User: The target is a methyltransferase: MIEVDGIKTFSNKQALDALAELAAAVPADQAIVEVGVYRGGSLRTIALRASAHVYGVDTWGLEGAYASGSESAANYGIDNMMIAQRAVAELPHVTLVRAFSADAAHDYDGPTIGLLYVDGEHTYDAVLTDFHAWRPYLAPEAVVAFDDYRASHRAVVDAVRRLVRDGHLTAPSVAGGRLAVCQRAQRDLGE
The starting minibinder is: MSEIVKIEVTVREDDTDEEYDNVFETEVKGADKVVVSKNGIVTIKNANGNTLLKFRVRRRRRR

Structure prediction before any mutation:
Amino acid sequence: MIEVDGIKTFSNKQALDALAELAAAVPADQAIVEVGVYRGGSLRTIALRASAHVYGVDTWGLEGAYASGSESAANYGIDNMMIAQRAVAELPHVTLVRAFSADAAHDYDGPTIGLLYVDGEHTYDAVLTDFHAWRPYLAPEAVVAFDDYRASHRAVVDAVRRLVRDGHLTAPSVAGGRLAVCQRAQRDLGE
Amino acid sequence: MSEIVKIEVTVREDDTDEEYDNVFETEVKGADKVVVSKNGIVTIKNANGNTLLKFRVRRRRRR
Repeated sequence: MIEVDGIKTFSNKQALDALAELAAAVPADQAIVEVGVYRGGSLRTIALRASAHVYGVDTWGLEGAYASGSESAANYGIDNMMIAQRAVAELPHVTLVRAFSADAAHDYDGPTIGLLYVDGEHTYDAVLTDFHAWRPYLAPEAVVAFDDYRASHRAVVDAVRRLVRDGHLTAPSVAGGRLAVCQRAQRDLGE
Repeated sequence: MSEIVKIEVTVREDDTDEEYDNVFETEVKGADKVVVSKNGIVTIKNANGNTLLKFRVRRRRRR
């Protein structure tokens, strides 16, 4: 864990520096979407370098307040959202979206996406769901990055490998031992 | 000076079987407008028209 302008962030400098460089490369008339924001450390890193509009998508406890104990989880979600709001408050090109990823994608009305950063739930199905929900909006030259692409998160590794095998993405390069960086494969563009 | 806008969503109780997601309280520095679409999408914008926060009020999944 490191701090980004005082925000505790589950990442490392090399991975965040790579993400910042990817953000800087996105054309100003496209968008950047981050799925999984938490407190906004990576989102702020992206947004400080981006010319493009940036969307930060997270549930922030949206499914909370069910049965016993759920209210505590829901409250932590809103507290984290308020931290994220403060993290990007001075950056007018940032929109926070409190939603499940697939619902946010369904409702998406922004520009084509030049960078999709998948950092939501680290399960096989969640990674695939997040990619496929946002895939229709990707620019031909879009970069797709995935967090926690490492041995301790086999589900993420397997999901990314599935996307490569299925012809959607190129084989990843890895930054900071955890950030998989893919481009769209030629077959994905032909569809 | 920036204004802080408290957002609170109230759902009418005509349908007693329905619970809704995205009922919460937050502060939005710089908020100027709140736009609500007929399908329940809430958009909070600053004075320049930039969208700061977006969420949908929707029914919670039962069970």

Expert: All structures and binding changes here come from a computational model, not from measurement.

User: What do p.Asp21Val, p.Asn22Lys, p.Leu53Gln and p.Arg56Val do together?

Expert: In the binder's strands, Asp21 and Asn22 hydrogen-bond to target Tyr66 and Arg98 respectively, Leu53 rests on target Leu96, and Arg56 forms a salt bridge with target Asp107. The mutant is a poorer predicted binder, with no reliable placement. Losing polar and hydrophobic contacts together could explain that, so the start remains the working design.

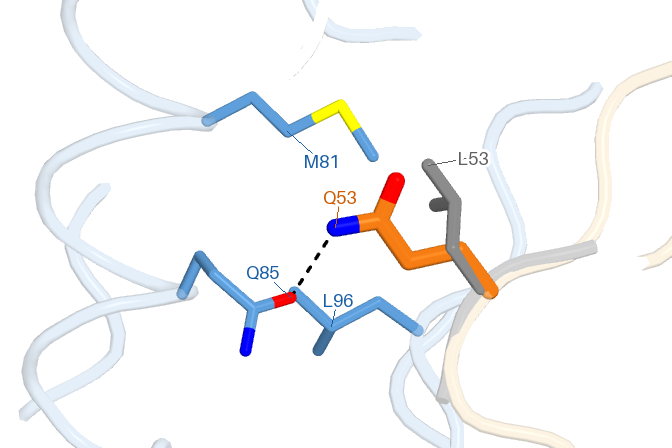
The p.Leu53Gln site near target Met81, Gln85 and Leu96, with the old side chain gray, the new one orange and target residues blue. Throughout, dashed lines are the polar contacts of just the one model drawn; the description keeps to bonds found in a majority of the models.

User: How about p.Asn22Pro, p.Glu27Lys, p.Arg56Gly and p.Arg60Glu?

Expert: Besides Asn22 and Arg56, these replace Glu27, which contacts target Met82 and Gln85, and Arg60, a loop residue without a steady partner. They are predicted to destabilize the complex greatly, leaving its geometry uncertain. Proline and glycine both tend to weaken strands, which may contribute.

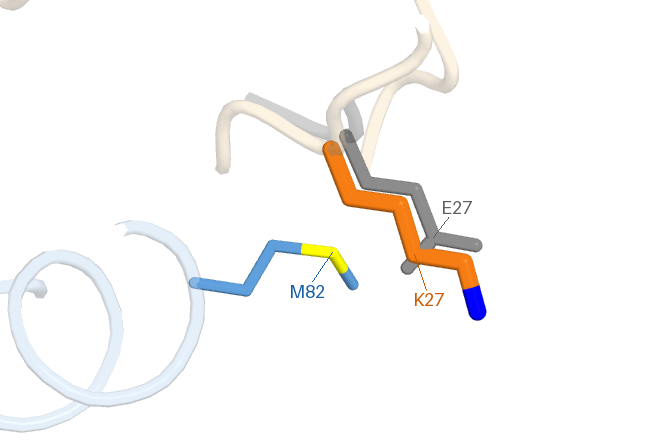
The p.Glu27Lys mutation beside target Met82.

User: And p.Asp21Leu, p.Val28Thr, p.Asn50Thr and p.Arg56Ser?

Expert: Asp21 and Arg56 make the polar contacts already described, Val28 grazes target Gln85, and Asn50 lies against target Pro92. This set is predicted to be very harmful, and no dependable complex emerges. Losing Arg56 is common to all the mutants so far, making its salt bridge a suspect.

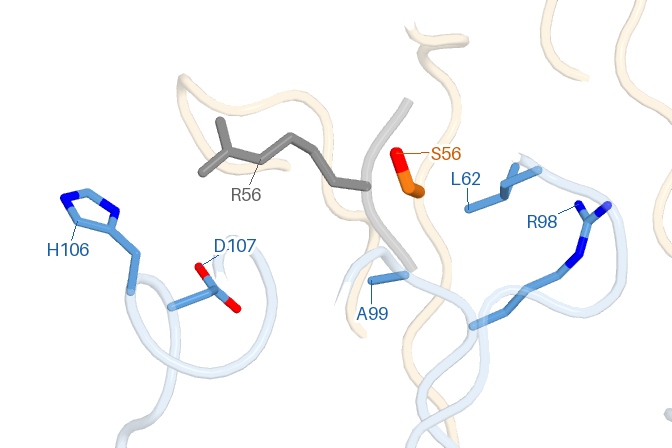
The p.Arg56Ser site with target Arg98, His106 and Asp107.

User: What about p.Lys54Leu alone?

Expert: Binder Lys54 pairs its backbone with target Leu96 and Arg98, while its side chain makes a salt bridge to target Asp109. The mutation is predicted to be helpful and enters the working design. Leucine keeps the backbone pairing and packs against target Val97. The binder also shifts, settling Val28 against target Gln85 and Lys29 against target Gln85 and Ala89. The added packing apparently outweighs the lost charge pair.

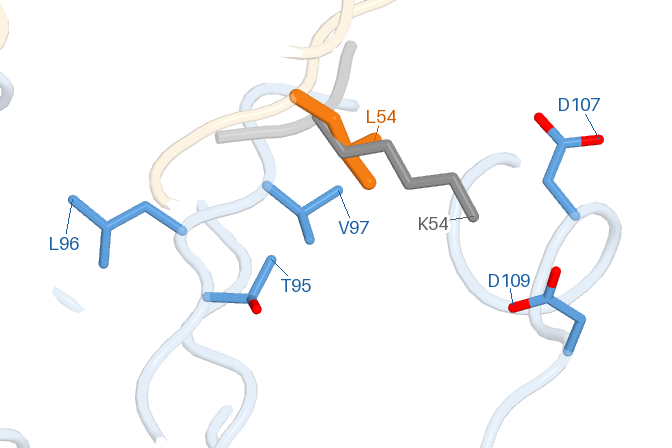
The p.Lys54Leu mutation near target Leu96, Val97 and Asp109.

User: From there, what of p.Thr26Val, p.Glu27Asp, p.Lys29Leu and p.Leu54Lys?

Expert: Along the binder's second strand, Thr26 touches target Met81, Glu27 target Met82, and Lys29 target Gln85 and Ala89; Leu54 sits against target Val97. The result is a better predicted binder and becomes the working design. After another shift, Val26 covers target Met81, Asp27 and Leu29 make backbone hydrogen bonds with target Gln85, and Leu29 packs along target Gln85 and Arg86. Lys54 recovers its salt bridge, and binder Ile4 reaches target Met82, though Phe24 and Val28 lose some packing. Greasier side chains plausibly suit this methionine-bearing helix, but no mutation can be credited individually.

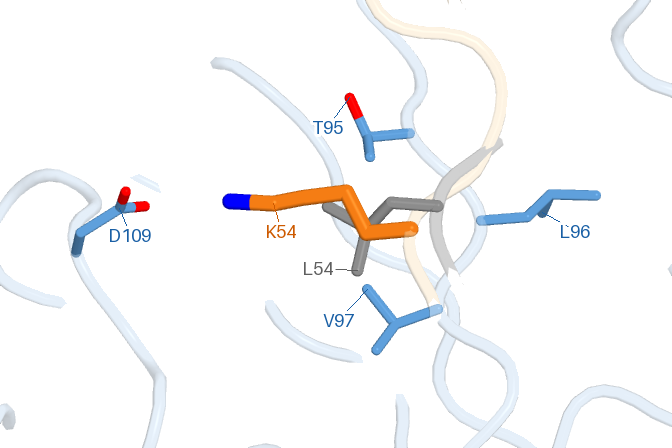
The p.Leu54Lys mutation near target Thr95, Val97 and Asp109.

User: Does p.Val36Ile matter?

Expert: Val36, in the binder's third strand, has no lasting target contact. The swap is predicted to be harmless, and the working design stays. Isoleucine also remains off the interface, and binder Leu53 losing touch with target Met81 has little apparent cost.

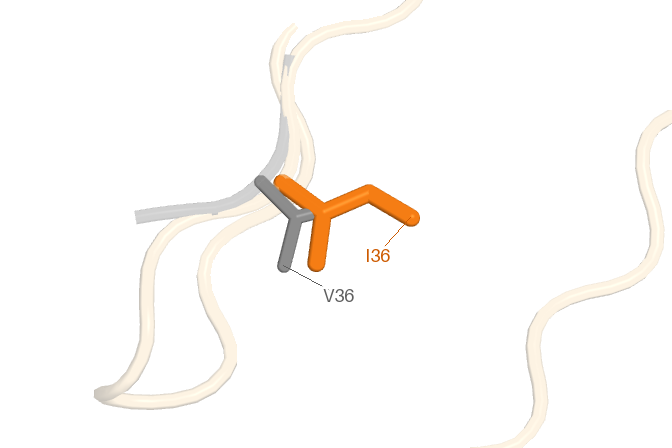
The binder around p.Val36Ile.

User: What happens with p.Glu25Met, p.Leu52Phe, p.Leu53Gln and p.Arg56Tyr?

Expert: Glu25 has no regular partner, but the others occupy the binder's fifth strand: Leu52 pairs with target Leu96's backbone, Leu53 packs against target Met81 and Leu96, and Arg56 bridges to target Asp107. This is a much poorer predicted binder, with no trustworthy placement. Glutamine probably suits that hydrophobic patch badly, and tyrosine cannot supply arginine's charge.

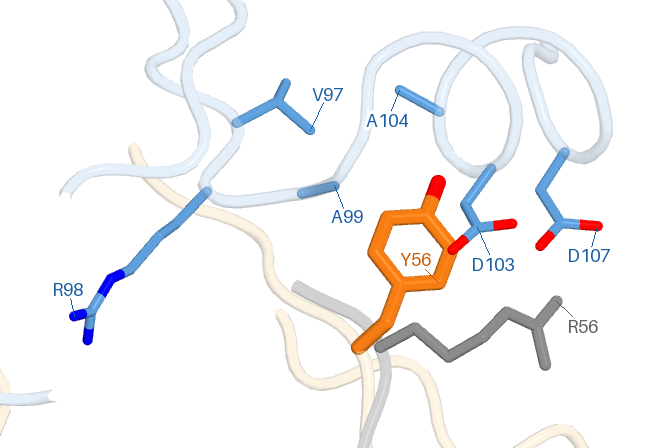
The p.Arg56Tyr site with target Arg98, Asp103 and Asp107.

User: And p.Ile4Val, p.Val23Ala, p.Val26Asn and p.Asn50Ser?

Expert: Ile4, Val26 and Asn50 rest on target Met82, Met81 and Pro92 respectively, while Val23 is unengaged. The combination is predicted to be neutral and is not kept. Val4 retains its contact, Ser50 only skims the proline, and Asn26 hydrogen-bonds to target Arg98, perhaps making up for lost packing.

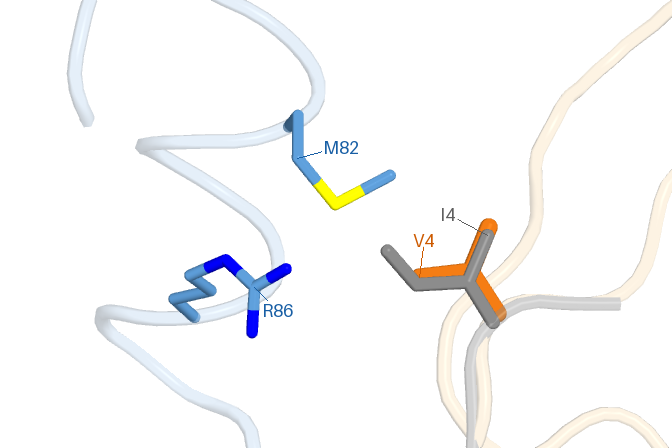
The p.Ile4Val mutation near target Met82 and Arg86.

User: What about p.Val28Thr, p.Ile41Gln, p.Lys54Ala and p.Arg60Trp?

Expert: Val28 brushes target Gln85, Ile41 packs against target Asp107, Lys54's side chain reaches target Thr95 and Asp109, and Arg60 is free. The prediction is a strongly destabilized complex of uncertain structure. Alanine offers neither lysine's charge nor leucine's bulk at position 54, although the other mutations may matter as much.

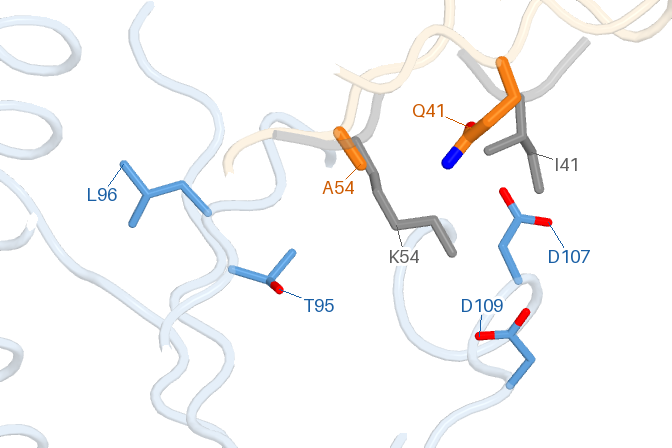
The p.Lys54Ala and p.Ile41Gln sites with target Thr95, Asp107 and Asp109.

User: How do p.Glu25Asp, p.Leu53Arg, p.Arg56Gln and p.Arg58Lys fare?

Expert: Glu25 is unengaged, Leu53 covers target Met81 and Leu96, Arg56 pairs with target Asp107, and loop residue Arg58 leans on target Tyr66. Together they are predicted to be very harmful, and the binder cannot be placed reliably. A charge facing the hydrophobic patch and a missing salt bridge are both plausible causes.

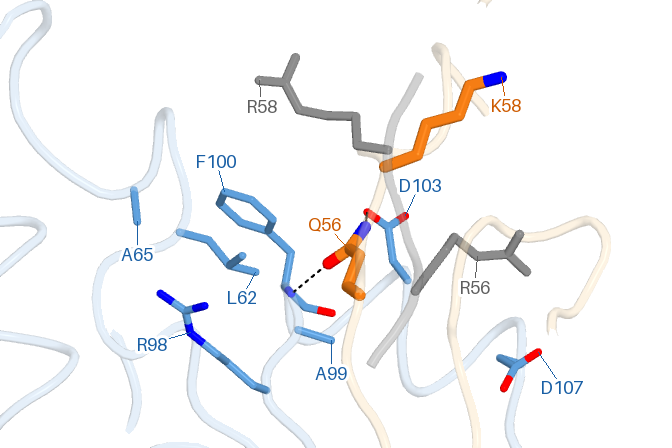
The p.Arg56Gln and p.Arg58Lys sites near target Arg98, Asp103 and Asp107.

User: What does p.Ile4Val do by itself?

Expert: Ile4, in the binder's first strand, touches target Met82. Shortening it is predicted to be harmless, without displacing the working design. Valine makes the same contact, so the extra carbon seems dispensable.

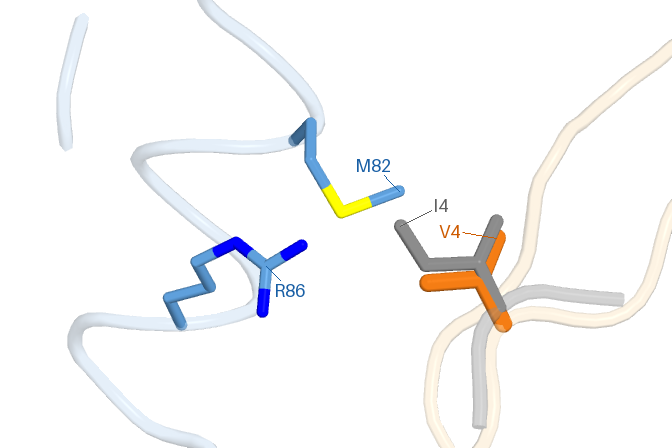
The p.Ile4Val site facing target Met82 and Arg86.

User: And p.Phe24Tyr, p.Val28Asn, p.Asn50Ile and p.Thr51Ser?

Expert: Phe24 and Val28 lightly touch target Leu62 and Gln85 respectively, Asn50 lies on target Pro92, and Thr51 packs against target Thr95 with a backbone hydrogen bond. The mutant is a far poorer predicted binder. Tyr24 gains target Met81 and Arg98, and Ser51 holds its contacts, but the binder shifts: Ile50 leaves the proline, Ile4 leaves target Met82, and Asp27 and Leu29 lose their bonds to target Gln85. Loosening the hold on that helix probably costs more than tyrosine adds.

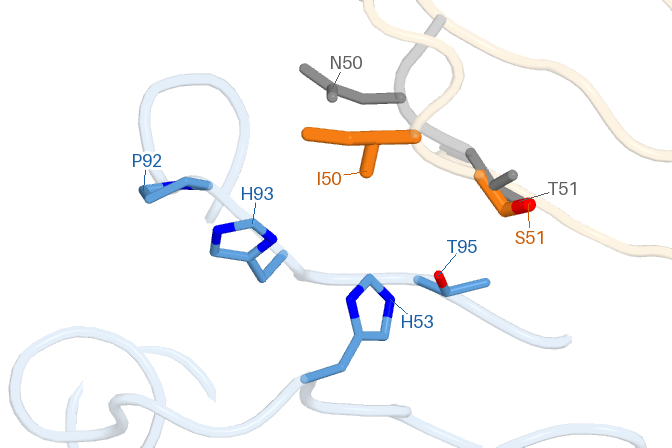
The p.Thr51Ser and p.Asn50Ile mutations near target Pro92, His93 and Thr95.

User: What of p.Val28Ser, p.Phe55Ser, p.Arg58Leu and p.Arg60Asn?

Expert: Val28 and Phe55 have only glancing contact with target Gln85 and Arg98 respectively, Arg58 meets target Tyr66, and Arg60 has no fixed partner. The set is predicted to destabilize the complex severely, with no credible binding arrangement. Such light contacts hardly explain this; replacing hydrophobic strand residues with serine might weaken the binder's own fold.

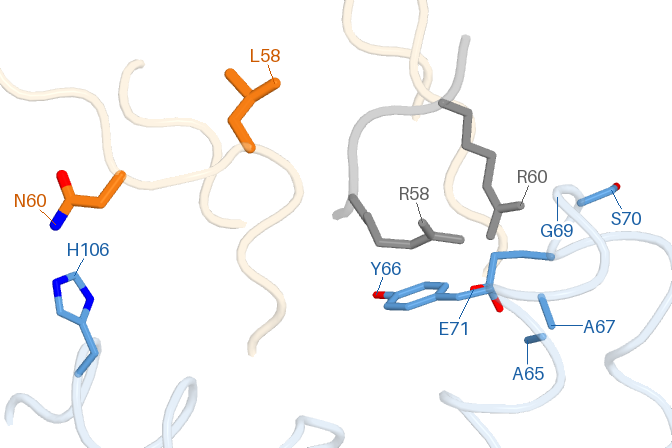
The p.Arg60Asn and p.Arg58Leu mutations, overlaid on the working design's pose, near target Tyr66, Glu71 and His106.

User: Does p.Arg61Lys change anything?

Expert: Arg61, in the binder's tail, makes no persistent target contact. The exchange is predicted to be neutral and is not adopted. Lysine preserves the charge and likewise finds no partner.

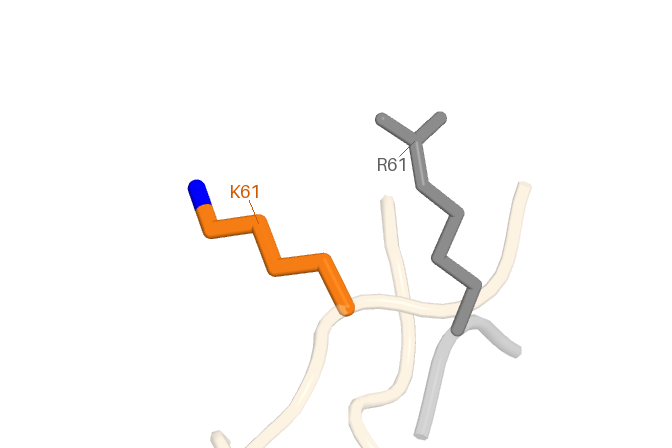
The binder around p.Arg61Lys.

User: How about p.Glu19Val, p.Phe24His, p.Val42Ala and p.Asn50His?

Expert: Strand residues Glu19 and Val42 are off the interface, Phe24 grazes target Leu62, and Asn50 rests on target Pro92. These mutations are predicted to stabilize the complex, and all join the working design. His50 stays against the proline, while the other new residues have no steady target contact. Unchanged binder Arg60 now packs against target His106 and forms a salt bridge with target Asp107. That may underlie the gain, though which mutation brings it about is unclear.

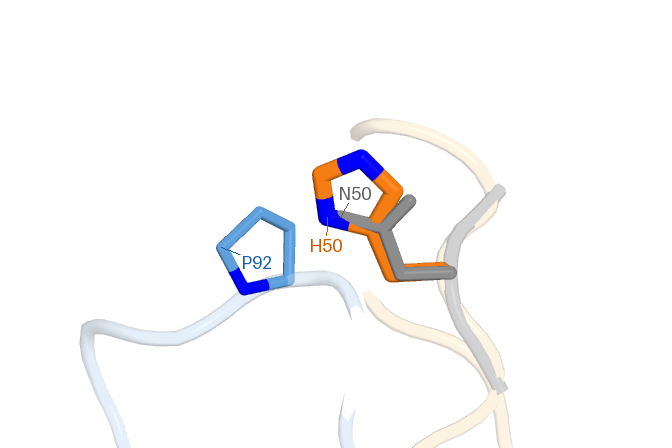
The p.Asn50His mutation beside target Pro92.

User: On that background, what do p.Asp27Tyr, p.His50Ile, p.Thr51Arg and p.Arg60Lys do?

Expert: All replace interface residues: Asp27 bonds to target Gln85, His50 meets target Pro92, Thr51 holds target Thr95, and Arg60 engages target His106 and Asp107. The mutant is a much poorer predicted binder. It sits differently altogether, with Tyr27 and Lys60 unengaged and Ile50 and Arg51 merely brushing the area around target Leu62 and Arg98. Disturbing several anchors at once likely undoes the original fit.

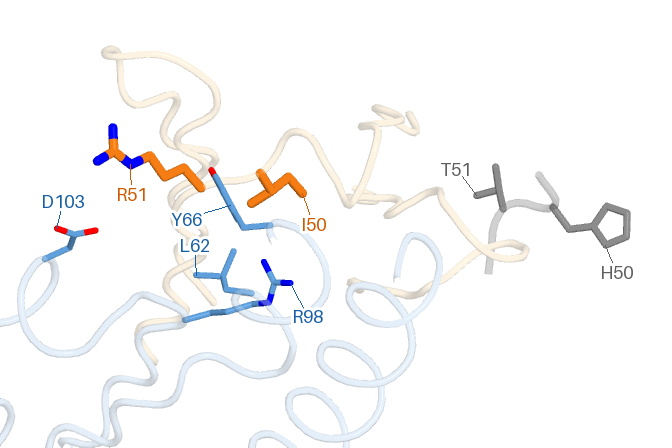
The p.Thr51Arg and p.His50Ile mutations near target Leu62, Tyr66 and Arg98, with the earlier binder overlaid on the mutant's pose.

User: And p.His50Asn, p.Thr51Val, p.Phe55Met and p.Arg62Lys?

Expert: His50 and Thr51 contact target Pro92 and Thr95 respectively, Phe55 skims target Arg98, and Arg62 is free. This group is predicted to be harmless, leaving the working design in place. The contacts persist, and binder Leu53 adds target Val97. Valine resembles threonine in shape, and the hydrogen bond there uses the backbone, so the hydroxyl seems unnecessary.

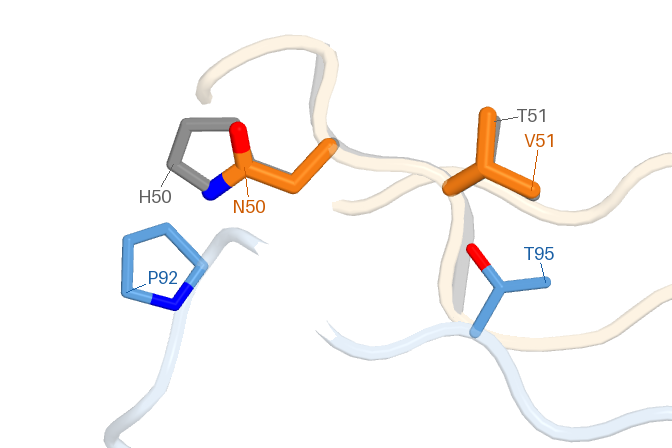
The p.Thr51Val and p.His50Asn mutations beside target Pro92 and Thr95.

User: What about p.Val5Lys, p.Thr51Val, p.Phe55Met and p.Arg61Leu?

Expert: Thr51 and Phe55 meet target Thr95 and Arg98 as before; Val5 and Arg61 have no steady partners. The combination is predicted to be harmful and is not kept. Val51 and Met55 preserve their contacts, and binder Arg56 gains a salt bridge to target Asp103, but Arg60 loses its bridge to target Asp107 and Lys54 its packing on target Thr95. Since the previous mutant tolerates Val51 and Met55, Lys5 or Leu61 may be acting indirectly.

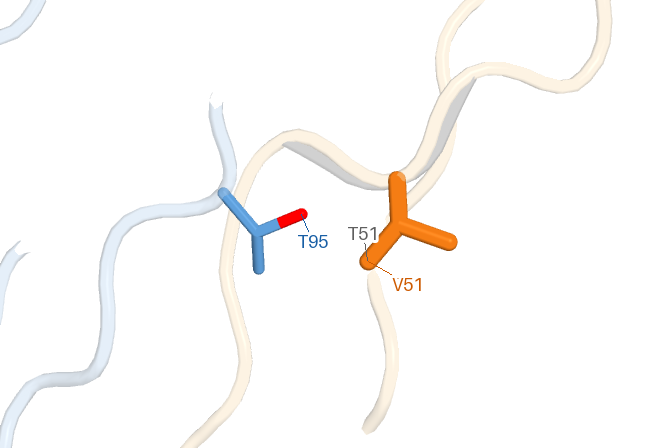
The p.Thr51Val mutation beside target Thr95.

User: Which design comes out best overall?

Expert: The working design carrying p.Glu19Val, p.Phe24His, p.Thr26Val, p.Glu27Asp, p.Lys29Leu, p.Val42Ala and p.Asn50His is a far better predicted binder than the start, with a confidently modelled interface.

Its sequence is: MSEIVKIEVTVREDDTDEVYDNVHEVDVLGADKVVVSKNGIATIKNANGHTLLKFRVRRRRRR

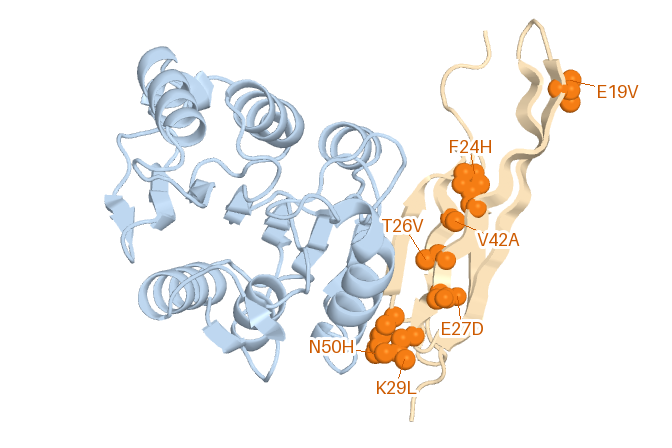
The final complex, with the target pale blue, the binder pale orange and side chains differing from the start as orange spheres.

User: What does this target want from a binder?

Expert: The predictions favor a strand, binder residues 51 to 54, paired through its backbone with target Thr95, Leu96 and Arg98. Threonine or valine suits position 51, and leucine at 53 covers target Met81 and Leu96. Position 54 accepts lysine, reaching target Asp109, or leucine, reaching target Val97. Just before the strand, histidine or asparagine at 50 fits against target Pro92.

On the target helix, they favor packing from binder Val26, Leu29 and isoleucine or valine at 4, with backbone bonds from positions 27 and 29 to target Gln85, although asparagine is tolerated at 26. Target Asp107 is served by binder arginines at 56 and 60, with Ile41 packed alongside.

They disfavor polar residues at binder positions 28 and 53, isoleucine at 50, and replacing Arg56 or Arg60. Each of those warnings comes from combined mutations, so the individual causes remain inferences.